# Substitutions in a minibinder against an Acidobacteriaceae twin-arginine translocation signal domain-containing protein

The target is a twin-arginine translocation signal domain-containing protein from an Acidobacteriaceae bacterium.

Target sequence: MNNSFVRYASMAQAPNRRGLLKGAAAVLGSSAALTALPECASAERREPGSIIGLWAGFVSAPGNPFPPFRVWDLWGPETWVSTGQSDLTYTALQSSLLGTWKQVGHCAYRAVARFWTYSASTVPSGFVSVEAIFTLSADGKKYQGVGPLQFFDANGNSLGPPVTTYDDGVRIA

Starting binder: DEARRKAERKFEKEWKKQKKHFRKLFKQARKEAGGDKDKLRSSIRSLAAFYRFLLRHGHAYYLGPDAELSDEDLSVESLL

Predicted complex (target, then binder):
Amino acid sequence: MNNSFVRYASMAQAPNRRGLLKGAAAVLGSSAALTALPECASAERREPGSIIGLWAGFVSAPGNPFPPFRVWDLWGPETWVSTGQSDLTYTALQSSLLGTWKQVGHCAYRAVARFWTYSASTVPSGFVSVEAIFTLSADGKKYQGVGPLQFFDANGNSLGPPVTTYDDGVRIA
Amino acid sequence: DEARRKAERKFEKEWKKQKKHFRKLFKQARKEAGGDKDKLRSSIRSLAAFYRFLLRHGHAYYLGPDAELSDEDLSVESLL
Repeated sequence: MNNSFVRYASMAQAPNRRGLLKGAAAVLGSSAALTALPECASAERREPGSIIGLWAGFVSAPGNPFPPFRVWDLWGPETWVSTGQSDLTYTALQSSLLGTWKQVGHCAYRAVARFWTYSASTVPSGFVSVEAIFTLSADGKKYQGVGPLQFFDANGNSLGPPVTTYDDGVRIA
Repeated sequence: DEARRKAERKFEKEWKKQKKHFRKLFKQARKEAGGDKDKLRSSIRSLAAFYRFLLRHGHAYYLGPDAELSDEDLSVESLL
């Protein structure tokens, strides 16, 4: 049981993650860079990509964070809902993530979201604000995401600059 | 009980790797602050929040939702 979550994260990281993350981080780091939209299926007959659907994924920090957070991401026409590690472990360490998205390139999607955090089972501590860029693979069956998480206290005050996290997803449907 | 001890050892082994990663992040934050004490304090506070977030989730994953973390476990002082 314990190793299935870790093995899944390792399989999701098999692609060249550093190259993809560099591209996504560049888009997040500059508004001017957002005008240079990537083309992910320009030369090949790939299944047309859409982020809409259900995805199984892992969230990690730079390096080799432990343990990888297992998530299910549901992308609707304008919505992003993610259930995460707290649902898997039946803990009240965070709420589900709720957010919205828009397409910013052929294979690129900008998403914004929030979720509550807790320091103990019923003790709220604040929330996290997420802004991320998701890039679909050419065949539309995988994505990689990168984006800052910004931590806030319960009064809405920022705890400091954002920290970067990474998402790796595989389409379920 | 033996299963719990195995889980604790496994968590501690993996978390030791994560602590090394965070030492590097704190070191980088210090370099980027360039002597600006307010910038450093803010970066440390944010990284500590992230560290605790990961710690709580990882600890609960291996040891269950009711396993307790001490104040020492949650402190980042040894990583600064």

All structures and outcomes here are computational predictions, judged at the binding interface, and none is measured.

## Trial 1: Arg45→His

Arg45→His, in the binder's second helix, ranks worse than the starting design, our first baseline. Arginine lies against target Leu159 and hydrogen-bonds to its backbone, whereas histidine only grazes it, probably for lack of reach. A new backbone hydrogen bond between binder Ser46 and that leucine does not compensate.

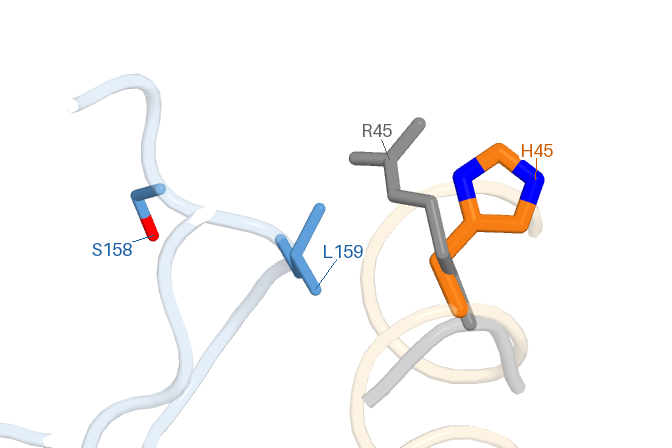
Arg45→His beside target Ser158 and Leu159, with the old side chain gray, the new one orange and target residues blue. These views use one predicted model apiece and draw its polar contacts as dashes; the discussion ignores those that don't recur across predictions.

## Trial 2: His57→Phe

His57→Phe, further along helix 2, is computed to be strongly unfavorable. Phenylalanine still meets target Phe69 and Leu93, but loses Gln85 and the hydrogen bond to Gln94, and the binder shifts. This partly polar site seems to need a ring that can hydrogen-bond.

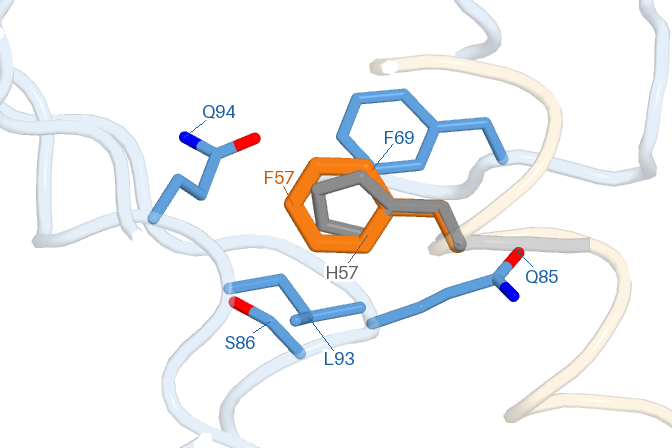
His57→Phe among target Phe69, Gln85, Leu93 and Gln94.

## Trial 3: His57→Phe/Tyr62→Phe

His57→Phe/Tyr62→Phe ranks far worse. Both helix 2 rings lose their polar groups, and the binder cannot be placed reliably. Since the histidine substitution is already costly alone, this says little about the tyrosine hydroxyl.

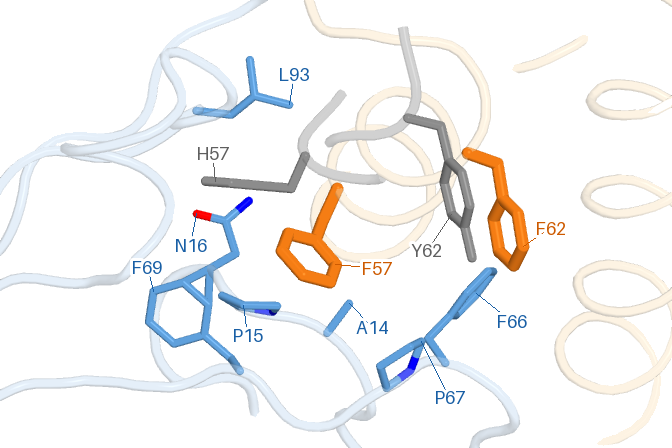
His57→Phe/Tyr62→Phe with target Phe66, Pro67, Phe69 and Leu93.

## Trial 4: Glu14→Lys/Ala49→Gly

Glu14→Lys/Ala49→Gly is computed to be very unfavorable. In the baseline, Glu14 on helix 1 touches target Phe66, and Ala49 on helix 2 touches target Phe151. The pair reverses a charge and removes a methyl group, leaving no dependable model of the complex. Either change could be responsible.

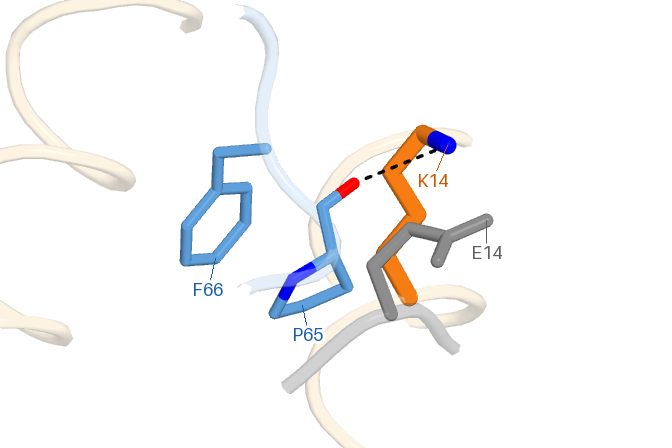
Glu14→Lys near target Pro65 and Phe66.

## Trial 5: Tyr62→Asp

With Tyr62→Asp, the design ranks far worse. The tyrosine rests against target Phe66, while the aspartate variant has no trustworthy binding arrangement. A short, charged side chain is presumably a poor replacement for a ring beside that hydrophobic surface.

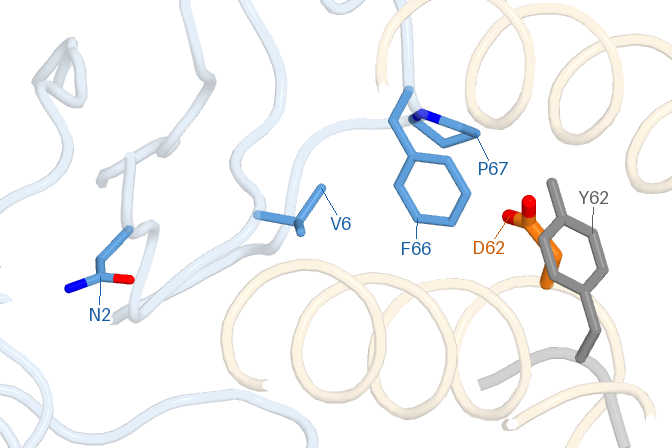
Tyr62→Asp with target Val6, Phe66 and Pro67.

## Trial 6: Gln18→Trp/Phe53→Leu

Gln18→Trp/Phe53→Leu ranks much worse. On helix 1, tryptophan turns glancing contact into packing along target Ala61, Asn64, Pro65 and Phe66. On helix 2, leucine retains target Phe151 but gives up Phe69, Gln94, Phe115 and Thr117. Underfilling that pocket may outweigh the gain, though the substitutions are not tested separately.

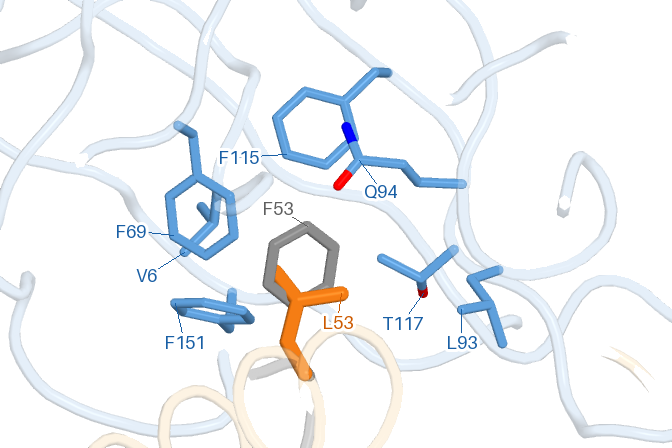
Phe53→Leu among target Phe69, Gln94, Phe115, Thr117 and Phe151.

## Trial 7: Leu47→Phe/Phe50→Leu

The helix 2 swap Leu47→Phe/Phe50→Leu is computed to be unfavorable. Binder Phe47 sits more firmly on target Val163, but Leu50 no longer reaches target Ala61 or Thr165. The binder moves, and its His21 stops packing against target Pro62. A ring one turn away apparently cannot replace the original.

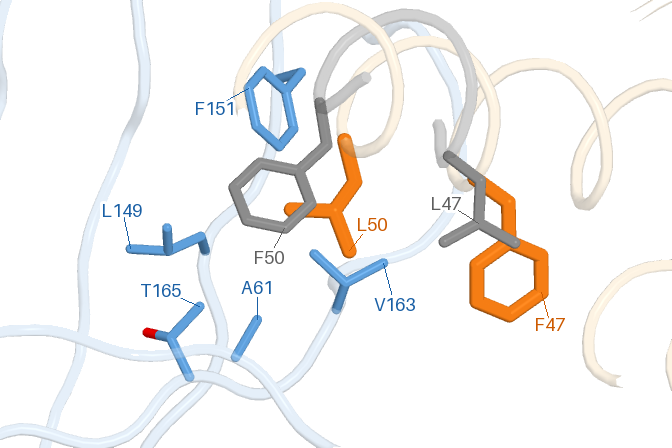
Leu47→Phe/Phe50→Leu with target Ala61, Phe151, Val163 and Thr165.

## Trial 8: Glu14→Asp/Gln28→Lys

Glu14→Asp/Gln28→Lys, both in helix 1, ranks far better and becomes the baseline. Aspartate keeps the charge and the contact with target Phe66, and adds target Pro65. Binder Lys17, Gln18 and Leu54 now engage target Pro65, Phe66 and Asn64 respectively, although packing against target Pro62 and Thr91 is lost.

The shorter acid may let the helix settle against this target loop. Residue 28 makes no lasting target contact in either form, but an indirect contribution remains possible.

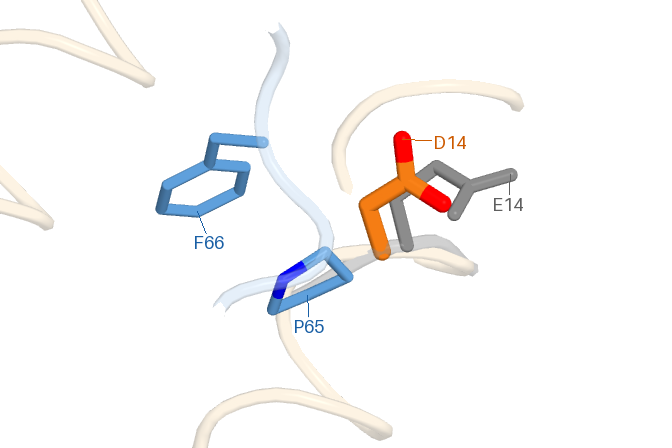
Glu14→Asp beside target Pro65 and Phe66, with the old binder laid onto the new pose.

## Trial 9: Ala33→Phe

Ala33→Phe, in helix 1, is computed to be highly unfavorable. Neither side chain holds a contact with the target, so direct interactions do not explain it. The binder does reposition: its Trp15 reaches target Phe66, while its Gln18, Leu54 and Tyr61 lose contacts.

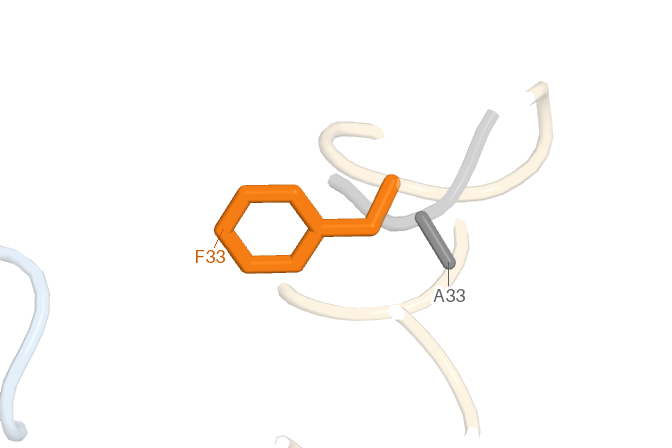
Ala33→Phe, with no target residue close enough to draw.

## Trial 10: Tyr61→Gly

Tyr61→Gly ranks far worse than the baseline. Packing against target Pro67, Leu88 and Thr89 disappears, the binder shifts, and its Phe53, Leu54 and His57 also shed contacts. Besides removing the side chain, flexible glycine may loosen this part of helix 2.

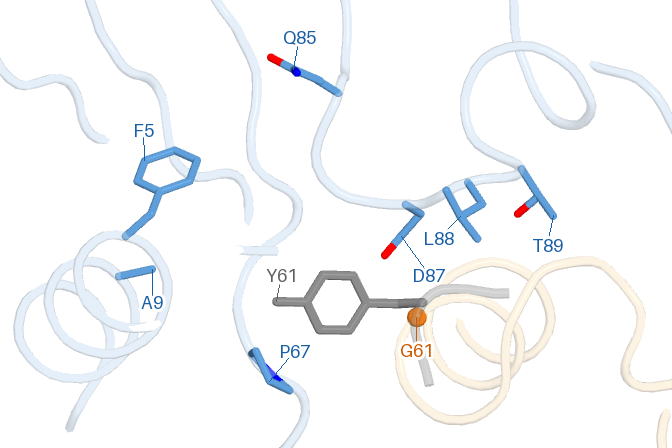
Tyr61→Gly near target Pro67, Leu88 and Thr89.

## Trial 11: Lys17→Glu/Leu54→Met

Together, Lys17→Glu/Leu54→Met are computed to be strongly unfavorable. Glutamate loses the lysine's contact with target Pro65, and methionine only brushes target Asn64, where leucine was seated. The binder moves, and its His21 leaves target Gly63. Both substitutions disturb the same target loop, so neither can be singled out.

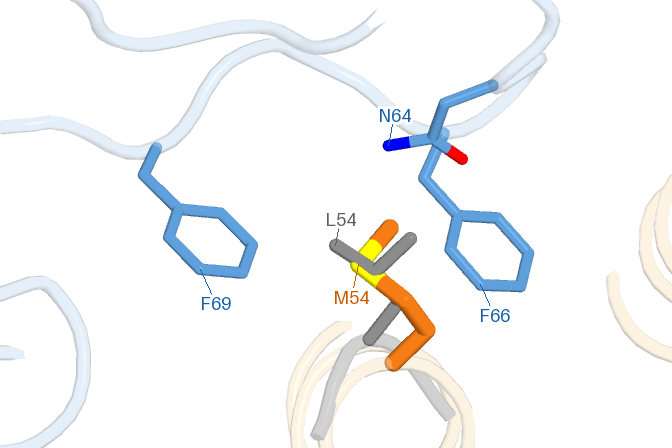
Leu54→Met with target Asn64, Phe66 and Phe69.

## Trial 12: Gln18→Leu/Pro65→Ala

Gln18→Leu/Pro65→Ala is computed to be favorable, and both substitutions join the baseline. Leucine covers target Pro65 and Phe66 as glutamine did, plausibly matching their nonpolar rings better. In the binder's loop, Ala65 skims target Thr89 and Thr91 much as proline did. Binder Arg56 gains a hydrogen bond to the backbone of target Tyr118, while contacts with target Gln85, Thr89 and Thr117 lapse elsewhere. The credit belongs to the pair.

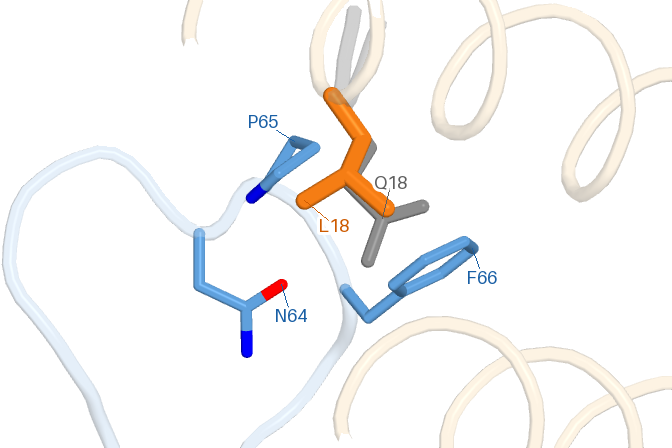
Gln18→Leu beside target Asn64, Pro65 and Phe66.

## Trial 13: Ser43→Glu

Ser43→Glu, in helix 2, leaves the ranking essentially unchanged and is not kept. The longer side chain lies against target Pro161, which serine hardly reaches, but the added contact brings no evident benefit.

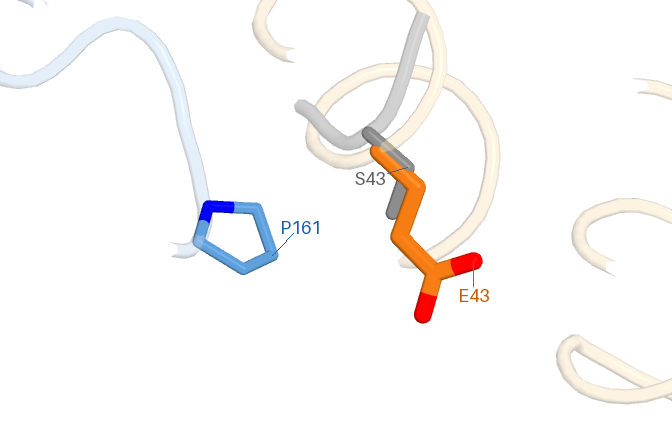
Ser43→Glu next to target Pro161.

## Trial 14: Ala49→Gly/Leu54→Phe

The Ala49→Gly/Leu54→Phe design ranks much worse. Phenylalanine spreads across target Ala61, Gly63, Asn64 and Phe69, while glycine loses target Phe151. The binder shifts, breaking hydrogen bonds from its His21 and Arg45 to the target backbone. The missing methyl, the added bulk or both could be the cause.

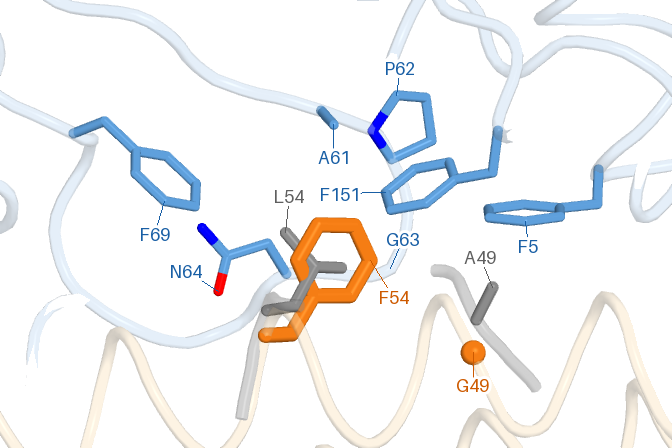
Ala49→Gly/Leu54→Phe with target Ala61, Gly63, Asn64, Phe69 and Phe151.

## Trial 15: Leu47→Ile/Tyr61→Gln

Leu47→Ile/Tyr61→Gln is computed to be about neutral, so the baseline stands. Isoleucine drops a marginal contact with target Val163. Glutamine stays on target Pro67 and hydrogen-bonds to target Gln85 and the Pro68 backbone. These bonds may merely repay the cost of taking polar groups out of water.

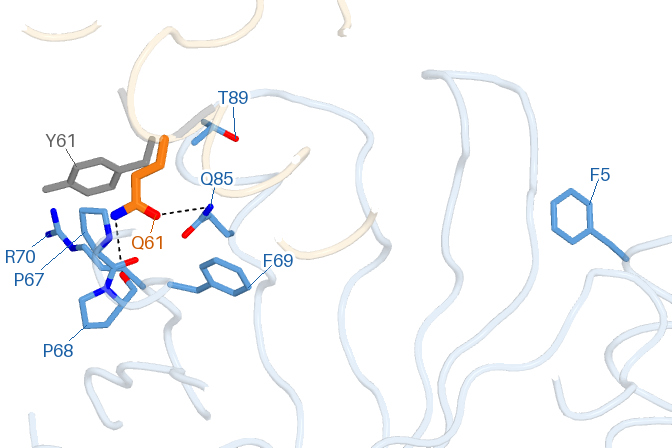
Tyr61→Gln among target Pro67, Pro68 and Gln85.

## Trial 16: Ala49→Gly

On its own, Ala49→Gly ranks far worse. The methyl contact with target Phe151 goes, as do hydrogen bonds from binder Arg45 and Arg56 to the target backbone. Glycine probably leaves a gap and weakens the helix, which could also account for the results of trials 4 and 14.

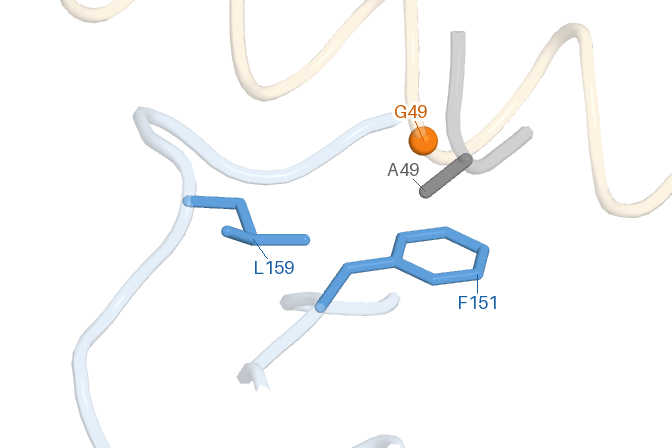
Ala49→Gly near target Phe151 and Leu159.

## Trial 17: Tyr61→Phe

Tyr61→Phe ranks about level with the baseline and is not carried forward. The ring keeps target Pro67 but loses target Phe5, and binder Arg56 gains a hydrogen bond to the backbone of target Ser119. The hydroxyl looks dispensable.

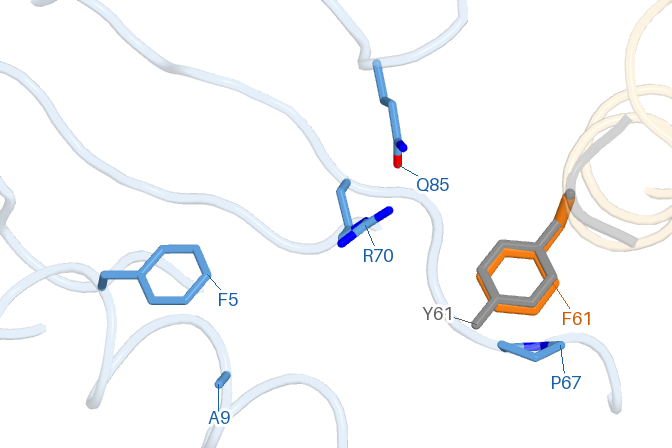
Tyr61→Phe beside target Phe5 and Pro67.

## Trial 18: Phe53→Trp

Phe53→Trp is computed to be favorable and is kept. Tryptophan retains target Phe115 and Phe151, adds Phe69, Leu149 and Thr165, and hydrogen-bonds to target Gln94. The larger indole seems to fill this mostly hydrophobic pocket better while offering an NH to its polar edge. That fits the lost packing with leucine in trial 6.

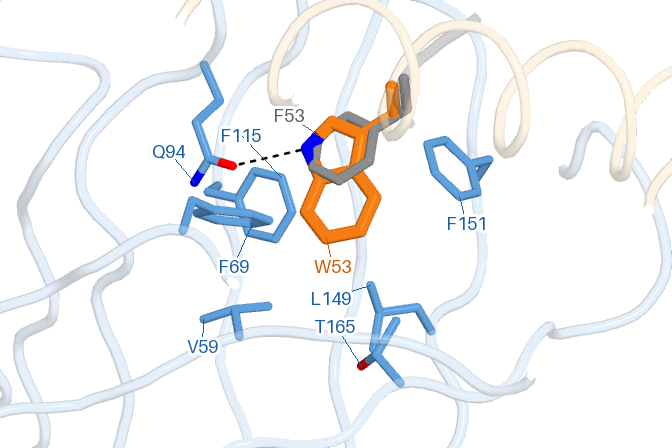
Phe53→Trp among target Phe69, Gln94, Phe115, Leu149, Phe151 and Thr165.

## The final design

The best design carries Glu14→Asp/Gln18→Leu/Gln28→Lys/Phe53→Trp/Pro65→Ala. It ranks far better than the start, and its interface is predicted with confidence.

Final binder: DEARRKAERKFEKDWKKLKKHFRKLFKKARKEAGGDKDKLRSSIRSLAAFYRWLLRHGHAYYLGADAELSDEDLSVESLL

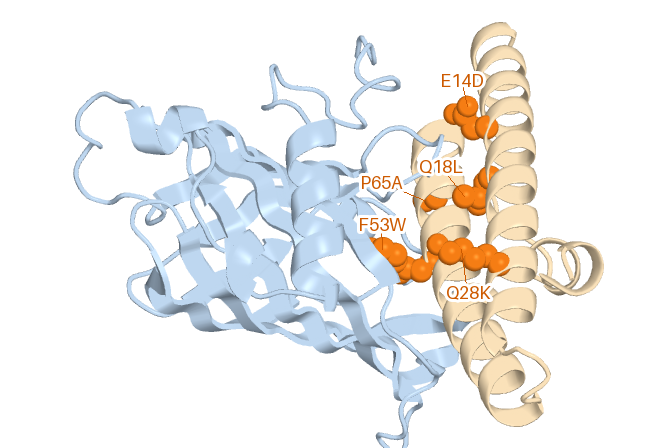
The final complex, with the target pale blue, the binder pale orange and the substituted side chains as orange spheres.

## What this target wants from a binder

The predictions favor a helix that lays rings into the target's hydrophobic surface around Phe69, Phe115 and Phe151. On the binder, that means phenylalanine at 50, tryptophan at 53 and histidine at 57, the last two also hydrogen-bonding to target Gln94. Binder Ala49 supplies a close-fitting methyl, while His21, Arg45, Ser46 and Arg56 hydrogen-bond to the target backbone.

The target loop from Asn64 to Pro67 is the other main surface. Here the favored binder has Asp14, Lys17, Leu18 and Leu54, all tested only in paired substitutions, along with Tyr62. Binder position 61 appears to need a substantial side chain, but accepts tyrosine, phenylalanine or glutamine.

The predictions disfavor glycine at binder positions 49 and 61, aspartate at 62, histidine at 45, and phenylalanine at 57 or even at 33, away from the interface. Extra contacts are not enough in themselves, and are best avoided when they cost the central packing or the hydrogen bonds around it.